# Editing a nanobody against a KTSC domain-containing protein

A glycine marked the site: with no side chain of its own, it left the target's backbone open to a tryptophan, a leucine and a lysine of the starting nanobody. The target was a KTSC domain-containing protein from Microbacterium. All structures and binding changes here were computed, not measured.

Target sequence: MKRVTVESSVIAEVGYDPDLSAMDVLFTTGELYRYYAVPPSVHRGLIGADSPGAFFSQRVRDVYPVEHVGLG

Starting nanobody: QVQLAESGGGLVQAGGSLRLSCAASGRTDSIFWMGWFRQAPGKERDFVAGILLDNGRTYYADSVKGRFTITRDNYKNTLYLQMDSLKPEDTAVYYCKGLYRLGGSDLWEPVWGQGTLVTVSS

A model of the two together, with the target as the first chain:
Amino acid sequence: MKRVTVESSVIAEVGYDPDLSAMDVLFTTGELYRYYAVPPSVHRGLIGADSPGAFFSQRVRDVYPVEHVGLG
Amino acid sequence: QVQLAESGGGLVQAGGSLRLSCAASGRTDSIFWMGWFRQAPGKERDFVAGILLDNGRTYYADSVKGRFTITRDNYKNTLYLQMDSLKPEDTAVYYCKGLYRLGGSDLWEPVWGQGTLVTVSS
Repeated sequence: MKRVTVESSVIAEVGYDPDLSAMDVLFTTGELYRYYAVPPSVHRGLIGADSPGAFFSQRVRDVYPVEHVGLG
Repeated sequence: QVQLAESGGGLVQAGGSLRLSCAASGRTDSIFWMGWFRQAPGKERDFVAGILLDNGRTYYADSVKGRFTITRDNYKNTLYLQMDSLKPEDTAVYYCKGLYRLGGSDLWEPVWGQGTLVTVSS
């Protein structure tokens, strides 16, 4: 999954795989999460939002299943 | 694997400066994000500053913006935190964190250093 930089003080990078309906979010604080069952419209909405951090909080967080990606 | 080692902590008077270093070793070309956190006694570990290694973009907690500067020396694989105008509330153990890729394109993991103590006296 290829991630791209986002203009935000909260979100550093976002990646999306439409075949898996999965969206990776790298936060500026170095936390990386994978969200599942994310429609392409929600991904496009996040990328195009005036405030990607606000969009994420309202439309993604606590809406879609999530996994902390990687081993710790 | 990646290993991180912090140095440069110490005792400094308020208004003073320190520079912290974080030396990365091992598979350093797999690192894509690095940053600094701090933990005061009895508090949670808080974000201080971070850097994306692919484009050099930097991020700062509001409490340190304008006083702290994060930089990286690619030749030495070393992350720095320049801390100016230090205050007693900056007293904490400072930790270096990195995110690095595991072999495949979809996996990664975090790594932490051991921490270095910064004490700012009034």

Numbering ran sequentially along each chain, not by an antibody scheme. Each mutant was built on the baseline, the best design so far.

## Arg57Tyr and Pro110Ile

Binder Arg57, in CDR2, lay against target Thr5, hydrogen-bonded to the Val6 backbone and formed a salt bridge with Glu7. Binder Pro110, in CDR3, had no steady partner. The predicted change in binding was a decrease. No reliable pose emerged, and although tyrosine could not supply the salt bridge, either edit might have been responsible.

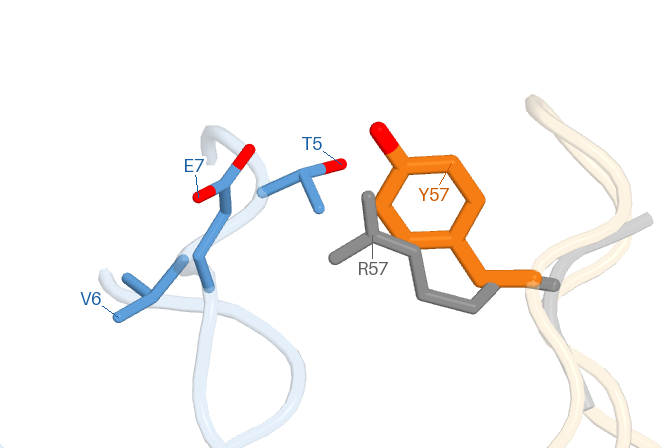
Arg57Tyr with target Thr5, Val6 and Glu7, showing the old side chain in gray, the new in orange and the target residues in blue. Only one of the repeated predictions is pictured each time, with dashes for its possible hydrogen bonds; the text counts only contacts that most of the models share.

## Arg57Lys and Trp108Pro

Binder Arg57 paired with target Glu7, while Trp108, in CDR3, touched target Leu32 and Val69 and hydrogen-bonded to the Val69 and Leu71 backbones. Computationally, this mutant bound far less favorably than the baseline. Its placement was uncertain. Lysine kept the charge, whereas proline removed both an aromatic ring and a backbone NH, plausibly the harsher change.

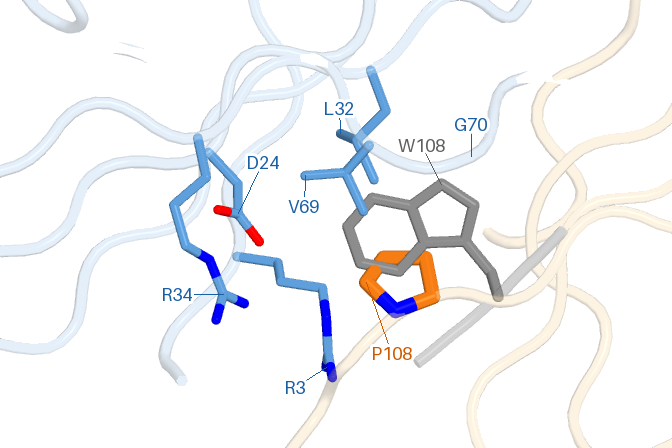
Trp108Pro with target residues including Leu32, Val69 and Gly70.

## Asn55Glu and Arg57Tyr

In CDR2, Asn55 hydrogen-bonded to target Thr5, and Arg57 engaged target Thr5 through Glu7. The mutant showed a large loss of predicted affinity. It had no dependable pose, but a more negative loop may have been a poor match for target Glu7 and Glu13.

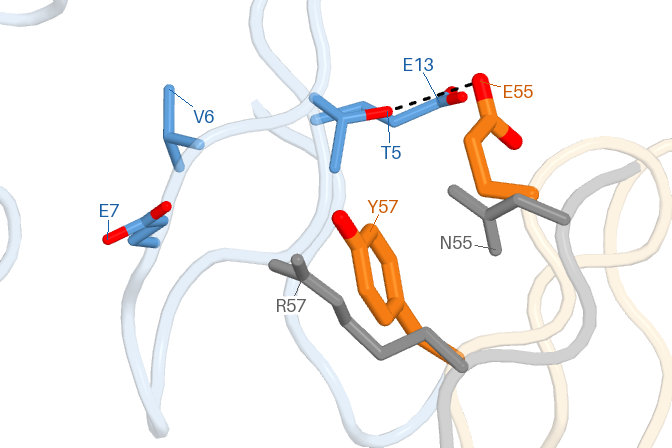
Asn55Glu and Arg57Tyr with target Thr5, Val6, Glu7 and Glu13.

## Asp106Gly

Asp106, in CDR3, formed a salt bridge with target Arg34 and a hydrogen bond to the Met1 backbone. When glycine was introduced, modelled binding declined sharply. The mutant could not be placed reliably, suggesting that the starting pose depended on these polar links.

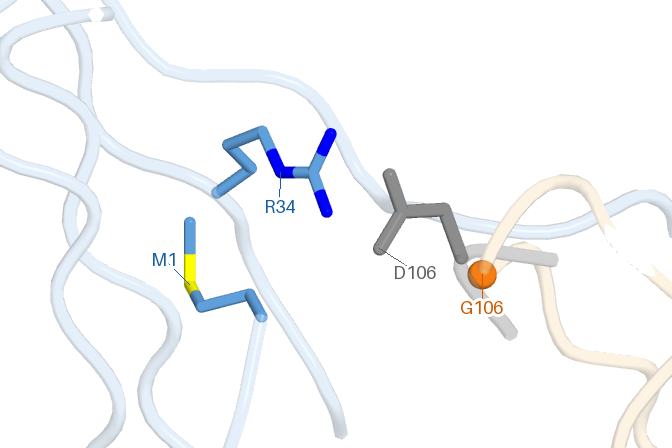
Asp106Gly, laid onto the baseline pose, with target Met1 and Arg34.

## Trp108Leu

Binder Trp108 rested on target Leu32 and Val69. Taken alone, Trp108Leu was expected to bind far less tightly than the baseline. No clear pose was found. Hydrophobicity alone was apparently no substitute for the broad, flat indole ring.

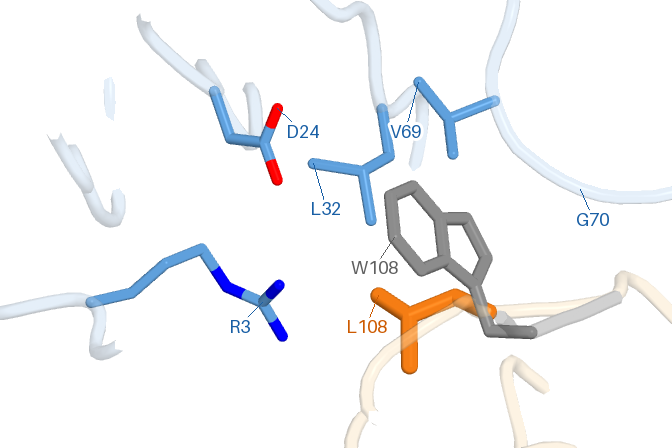
Trp108Leu, laid onto the baseline pose, near target Leu32, Val69 and Gly70.

## Leu99Val and Pro110Val

In CDR3, Leu99 touched target Gly30, and Pro110 made no lasting contact. The computed change in binding was an increase, and both edits entered the baseline.

The pose shifted, with binder Val99 meeting target Leu26 and binder Val110 covering target Leu32, Val69 and Gly70. Binder Phe32 and Asp54 reached target Arg3, and binder Trp33 reached target Leu26, while CDR2 lost its packing on target Ala12 and its hydrogen bond to Thr5. Better coverage of the exposed leucines probably helped, though neither valine was tested alone.

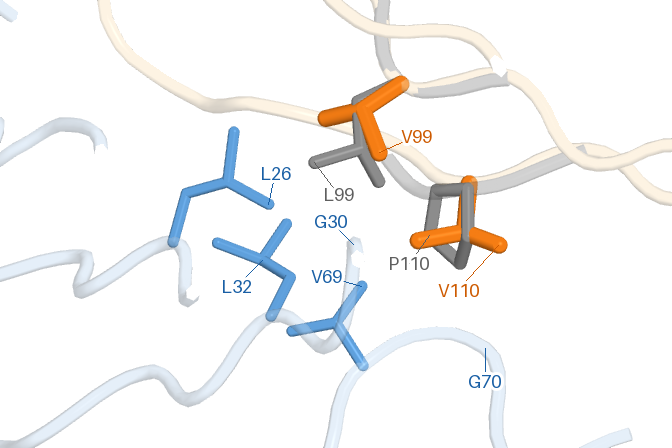
Leu99Val and Pro110Val, with the old binder laid onto the new pose, near target Leu26, Gly30, Leu32, Val69 and Gly70.

## Ser105Val and Trp108Val

Ser105, in CDR3, had no stable contact. Binder Trp108 now lay against target Met1, Arg3, Glu13, Val14, Gly15, Asp24, Leu26 and Leu32, its backbone hydrogen-bonded to Asp24 and Arg34. Computationally, the mutant compared unfavorably with the baseline. Its pose was unresolved, but valine was probably too small to span the tryptophan's patch.

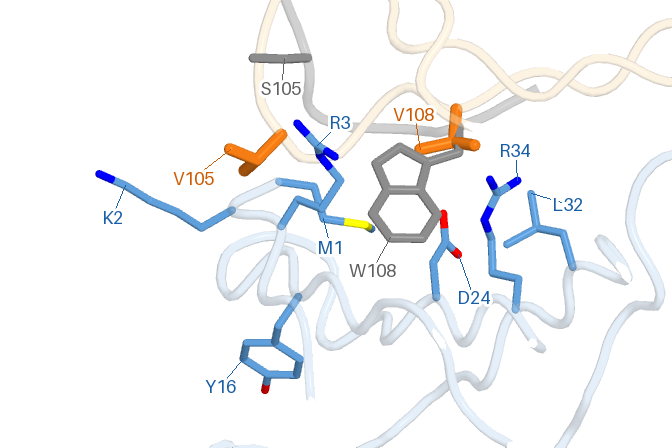
Ser105Val and Trp108Val, laid onto the baseline pose, near target Arg3, Asp24, Leu32 and Arg34.

## Asp54Leu and Tyr59Leu

In CDR2, Asp54 formed a salt bridge with target Arg3 close to the like-charged Glu13, and Tyr59 leaned on target Thr28. Predicted affinity fell steeply. No trustworthy pose remained; losing the salt bridge, the aromatic packing or both may have outweighed any relief from repulsion.

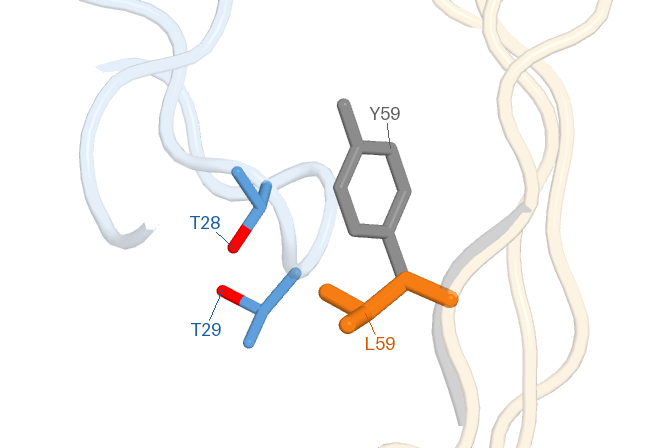
Tyr59Leu, laid onto the baseline pose, with target Thr28 and Thr29.

## Tyr59Asp

This edit changed only binder Tyr59, the partner of target Thr28. With aspartate introduced, modelled binding declined greatly. The pose was uncertain, but a short, charged side chain presumably could not replace a ring lying against threonine.

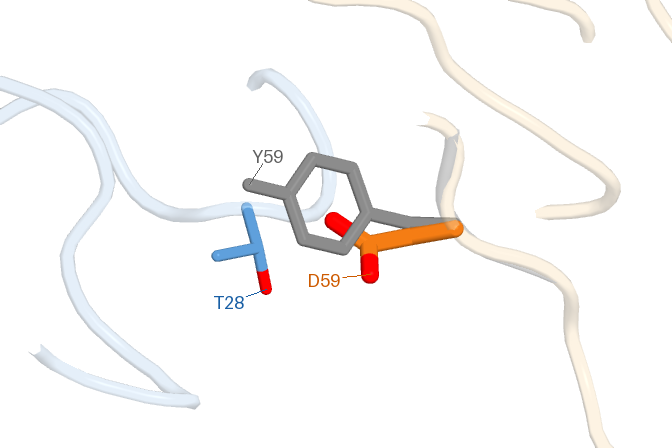
Tyr59Asp, laid onto the baseline pose, with target Thr28.

## Gly103Pro

Gly103, in CDR3, made no persistent contact with the target. On its own, Gly103Pro was predicted to bind far more tightly, and this mutant became the baseline.

Proline made no steady contact either, but binder Leu107 gained packing against target Asp17 and Ala22, and binder Leu52 returned to target Ala12. Because proline restricts the backbone, it may have held CDR3 in a shape that suited the site.

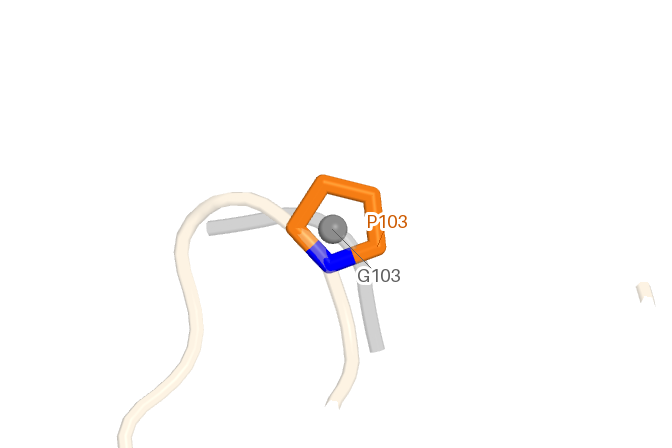
Gly103Pro, with no target residue near enough to draw.

## Trp108Ser

Binder Trp108 covered the target's strands at Glu13, Val14, Gly15, Asp24, Leu26 and Leu32. The predicted effect of serine was a large decrease in binding. It kept the backbone hydrogen bonds to target Asp24 and Arg34 but none of the packing, and binder Asp106 came off target Asp17. Those backbone bonds were apparently insufficient without the ring.

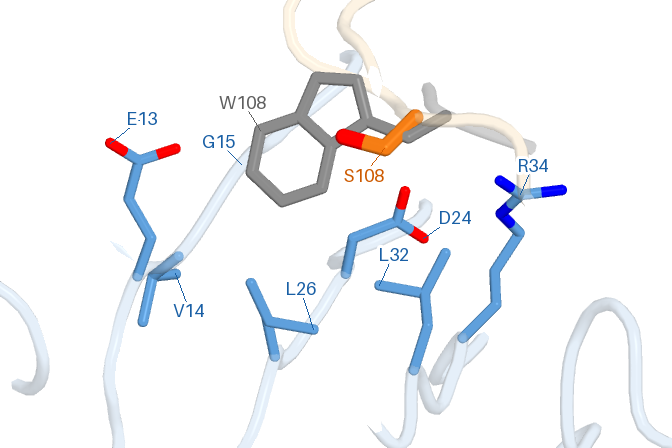
Trp108Ser with target Glu13 through Gly15, Asp24, Leu26, Leu32 and Arg34.

## Phe32Trp and Val110Tyr

Phe32, in CDR1, touched target Glu13 and Leu26, while binder Val110 sat on target Leu32, Val69 and Gly70. Computationally, the mutant bound much less favorably than the baseline.

Binder Trp32 added contacts with target Arg3 and Leu32 and a hydrogen bond to Glu13. Binder Tyr110 hydrogen-bonded to target His68 and the Leu32 and Val69 backbones. The pose shifted, restoring binder Arg57's links to target Val6 and Glu7 but pulling CDR3 off target Asp17 and Ala22. The bulkier rings may have displaced packing worth more than the new bonds.

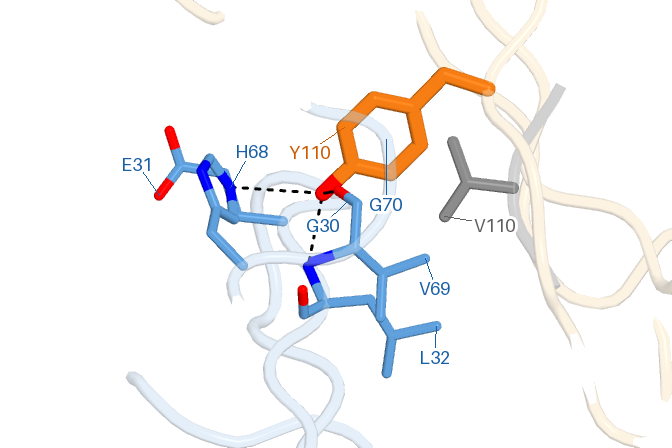
Val110Tyr near target Leu32, His68, Val69 and Gly70.

## Leu107Thr and Trp108Tyr

In CDR3, Leu107 contacted target Asp17, Ala22, Asp24 and Arg34, and Trp108 covered the adjoining strand surface. The pair of edits brought a large predicted affinity loss. No convincing pose was obtained, and two smaller, more polar side chains may have covered this face poorly.

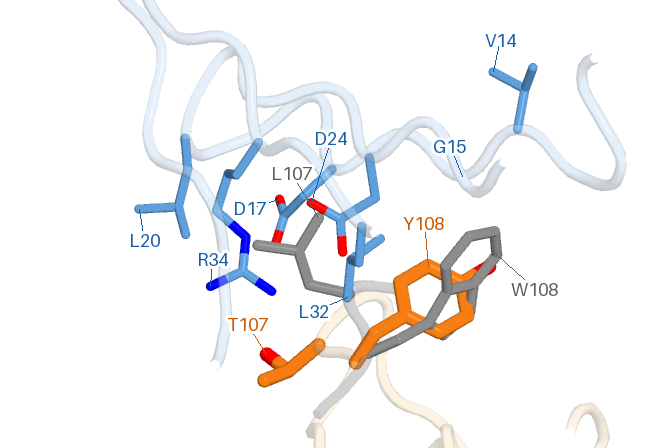
Leu107Thr and Trp108Tyr, laid onto the baseline pose, near target Gly15, Asp17, Asp24, Leu32 and Arg34.

## Trp108Asn

Binder Trp108 lay over target Gly15, beside Leu26 and Leu32. When asparagine took its place, computed binding dropped sharply. The mutant lacked a reliable pose, and a small amide probably could not fill the space above the glycine.

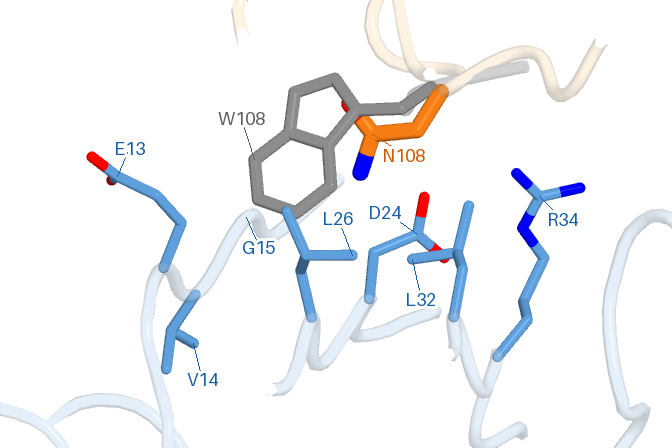
Trp108Asn, laid onto the baseline pose, near target Gly15, Asp24, Leu26 and Leu32.

## Asp54Ser

Binder Asp54, no longer paired with target Arg3, still sat near the negative charge of Glu13. By itself, Asp54Ser was expected to bind far less tightly than the baseline. Serine replaced the apparent repulsion with a hydrogen bond to target Glu13, so the contacts did not explain the result.

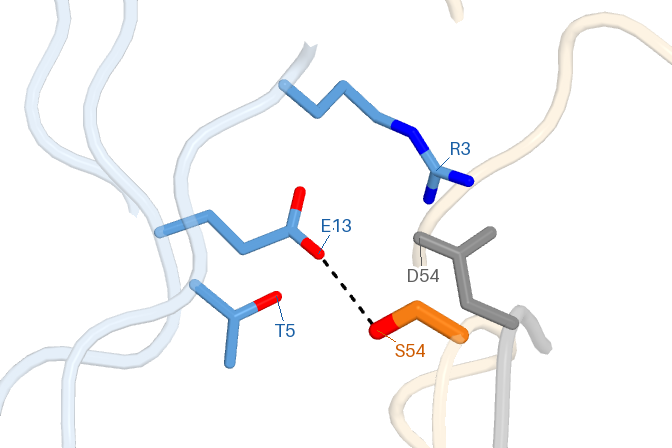
Asp54Ser with target Arg3, Thr5 and Glu13.

## Lys97Gly and Trp108Pro

In CDR3, Lys97 hydrogen-bonded to the backbone of target Gly30, and Trp108 spanned the target's strands. The modelled change in binding was a large decrease. The nanobody adopted a different pose, in which its Gly97 had no steady partner and its Pro108 met target Tyr36 and Glu67. Removing both attachments probably left too little to hold the earlier arrangement.

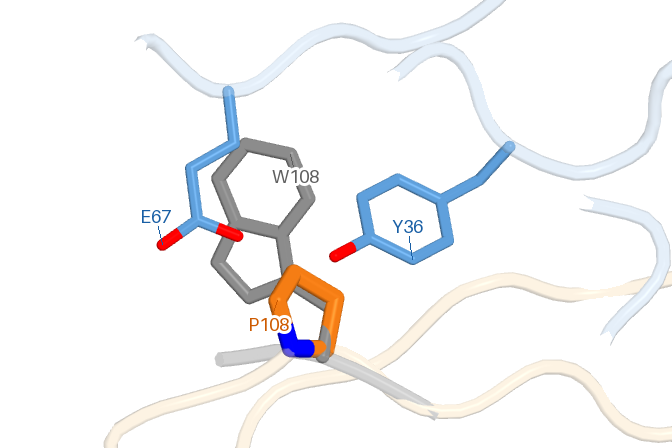
Trp108Pro, with the old binder laid onto the new pose, beside target Tyr36 and Glu67.

## Ser105Thr and Asp106Gly

Binder Ser105 had no regular partner, while Asp106 now pressed against the like-charged target Asp17. Computationally, the mutant bound more favorably than the baseline, and both edits were kept.

Binder Thr105 hydrogen-bonded to target Asp17, and binder Gly106 only grazed target Gly15, Tyr16 and Asp17. Exchanging repulsion for a hydrogen bond probably helped, although the edits were not separated here. In the starting pose, Asp106Gly had instead removed a salt bridge, which could explain its opposite outcome there.

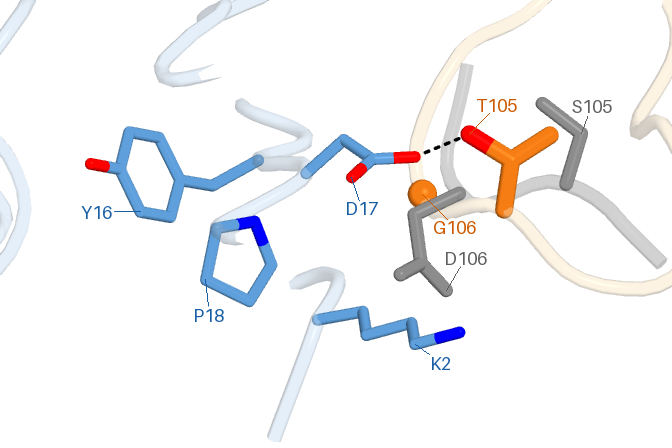
Ser105Thr and Asp106Gly with target Lys2, Tyr16, Asp17 and Pro18.

## Leu53Val and Trp108Ser

Leu53, in CDR2, had no consistent target contact, and binder Trp108 still covered the patch around target Gly15. The mutant lost predicted affinity. Binder Val53 found no partner, and Ser108 retained only its backbone hydrogen bonds. Elsewhere in CDR3, Arg101 gained a salt bridge with target Glu13, and the Leu102 and Gly104 backbones bonded to target Arg3 and Lys2, respectively. These links apparently did not make up for the missing ring.

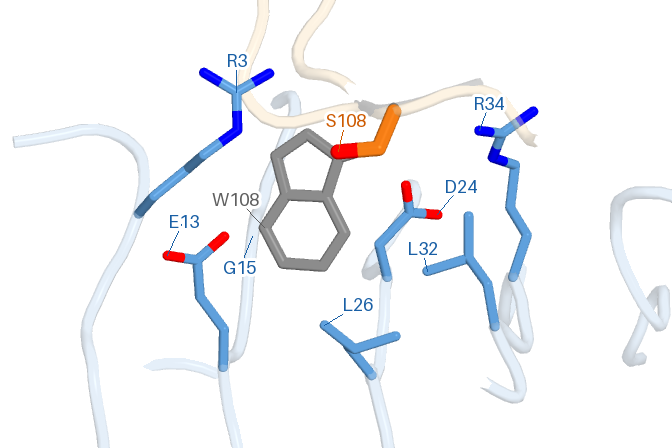
Trp108Ser near target Arg3, Glu13, Gly15, Asp24, Leu26, Leu32 and Arg34.

## The resulting design and the target's preferences

The best design carried Leu99Val, Gly103Pro, Ser105Thr, Asp106Gly and Pro110Val. It was predicted to bind far better than the starting nanobody, with a confidently modelled interface.

Final sequence: QVQLAESGGGLVQAGGSLRLSCAASGRTDSIFWMGWFRQAPGKERDFVAGILLDNGRTYYADSVKGRFTITRDNYKNTLYLQMDSLKPEDTAVYYCKGVYRLPGTGLWEVVWGQGTLVTVSS

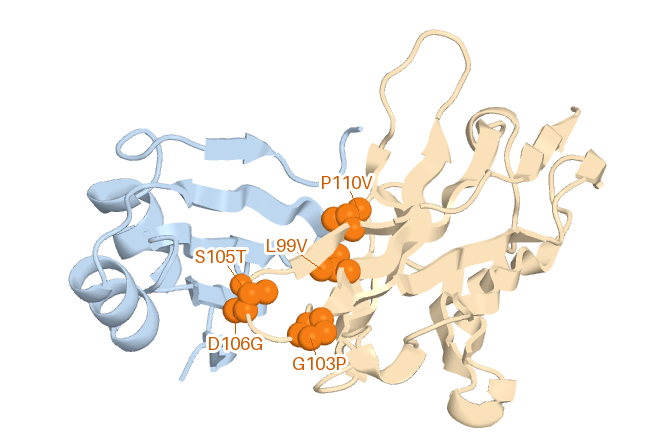
The whole final complex, with the target pale blue, the binder pale orange and the side chains changed from the start as orange spheres.

The predictions favored a CDR3 that laid hydrophobic side chains across the target's strands. Binder Trp108 was central, covering target Gly15, Leu26 and Leu32, and every mutant that replaced it fared worse. Around it, the favored binder had Leu107 against target Ala22, compact valines at 99 and 110, and a proline at 103 that probably stiffened the loop. Near target Asp17, the uncharged Thr105 and Gly106 pair was preferred in the shifted pose.

Binder Phe32 and Trp33 added aromatic packing on target Leu26, while binder Trp33, Phe47, Tyr59 and Lys97 held the target's Thr28 to Gly30 stretch. The predictions favored keeping the ring at Tyr59 and, for unclear reasons, the aspartate at binder position 54. They disfavored enlarging binder positions 32 and 110 together and, more generally, gaining polar contacts at the cost of CDR3 packing.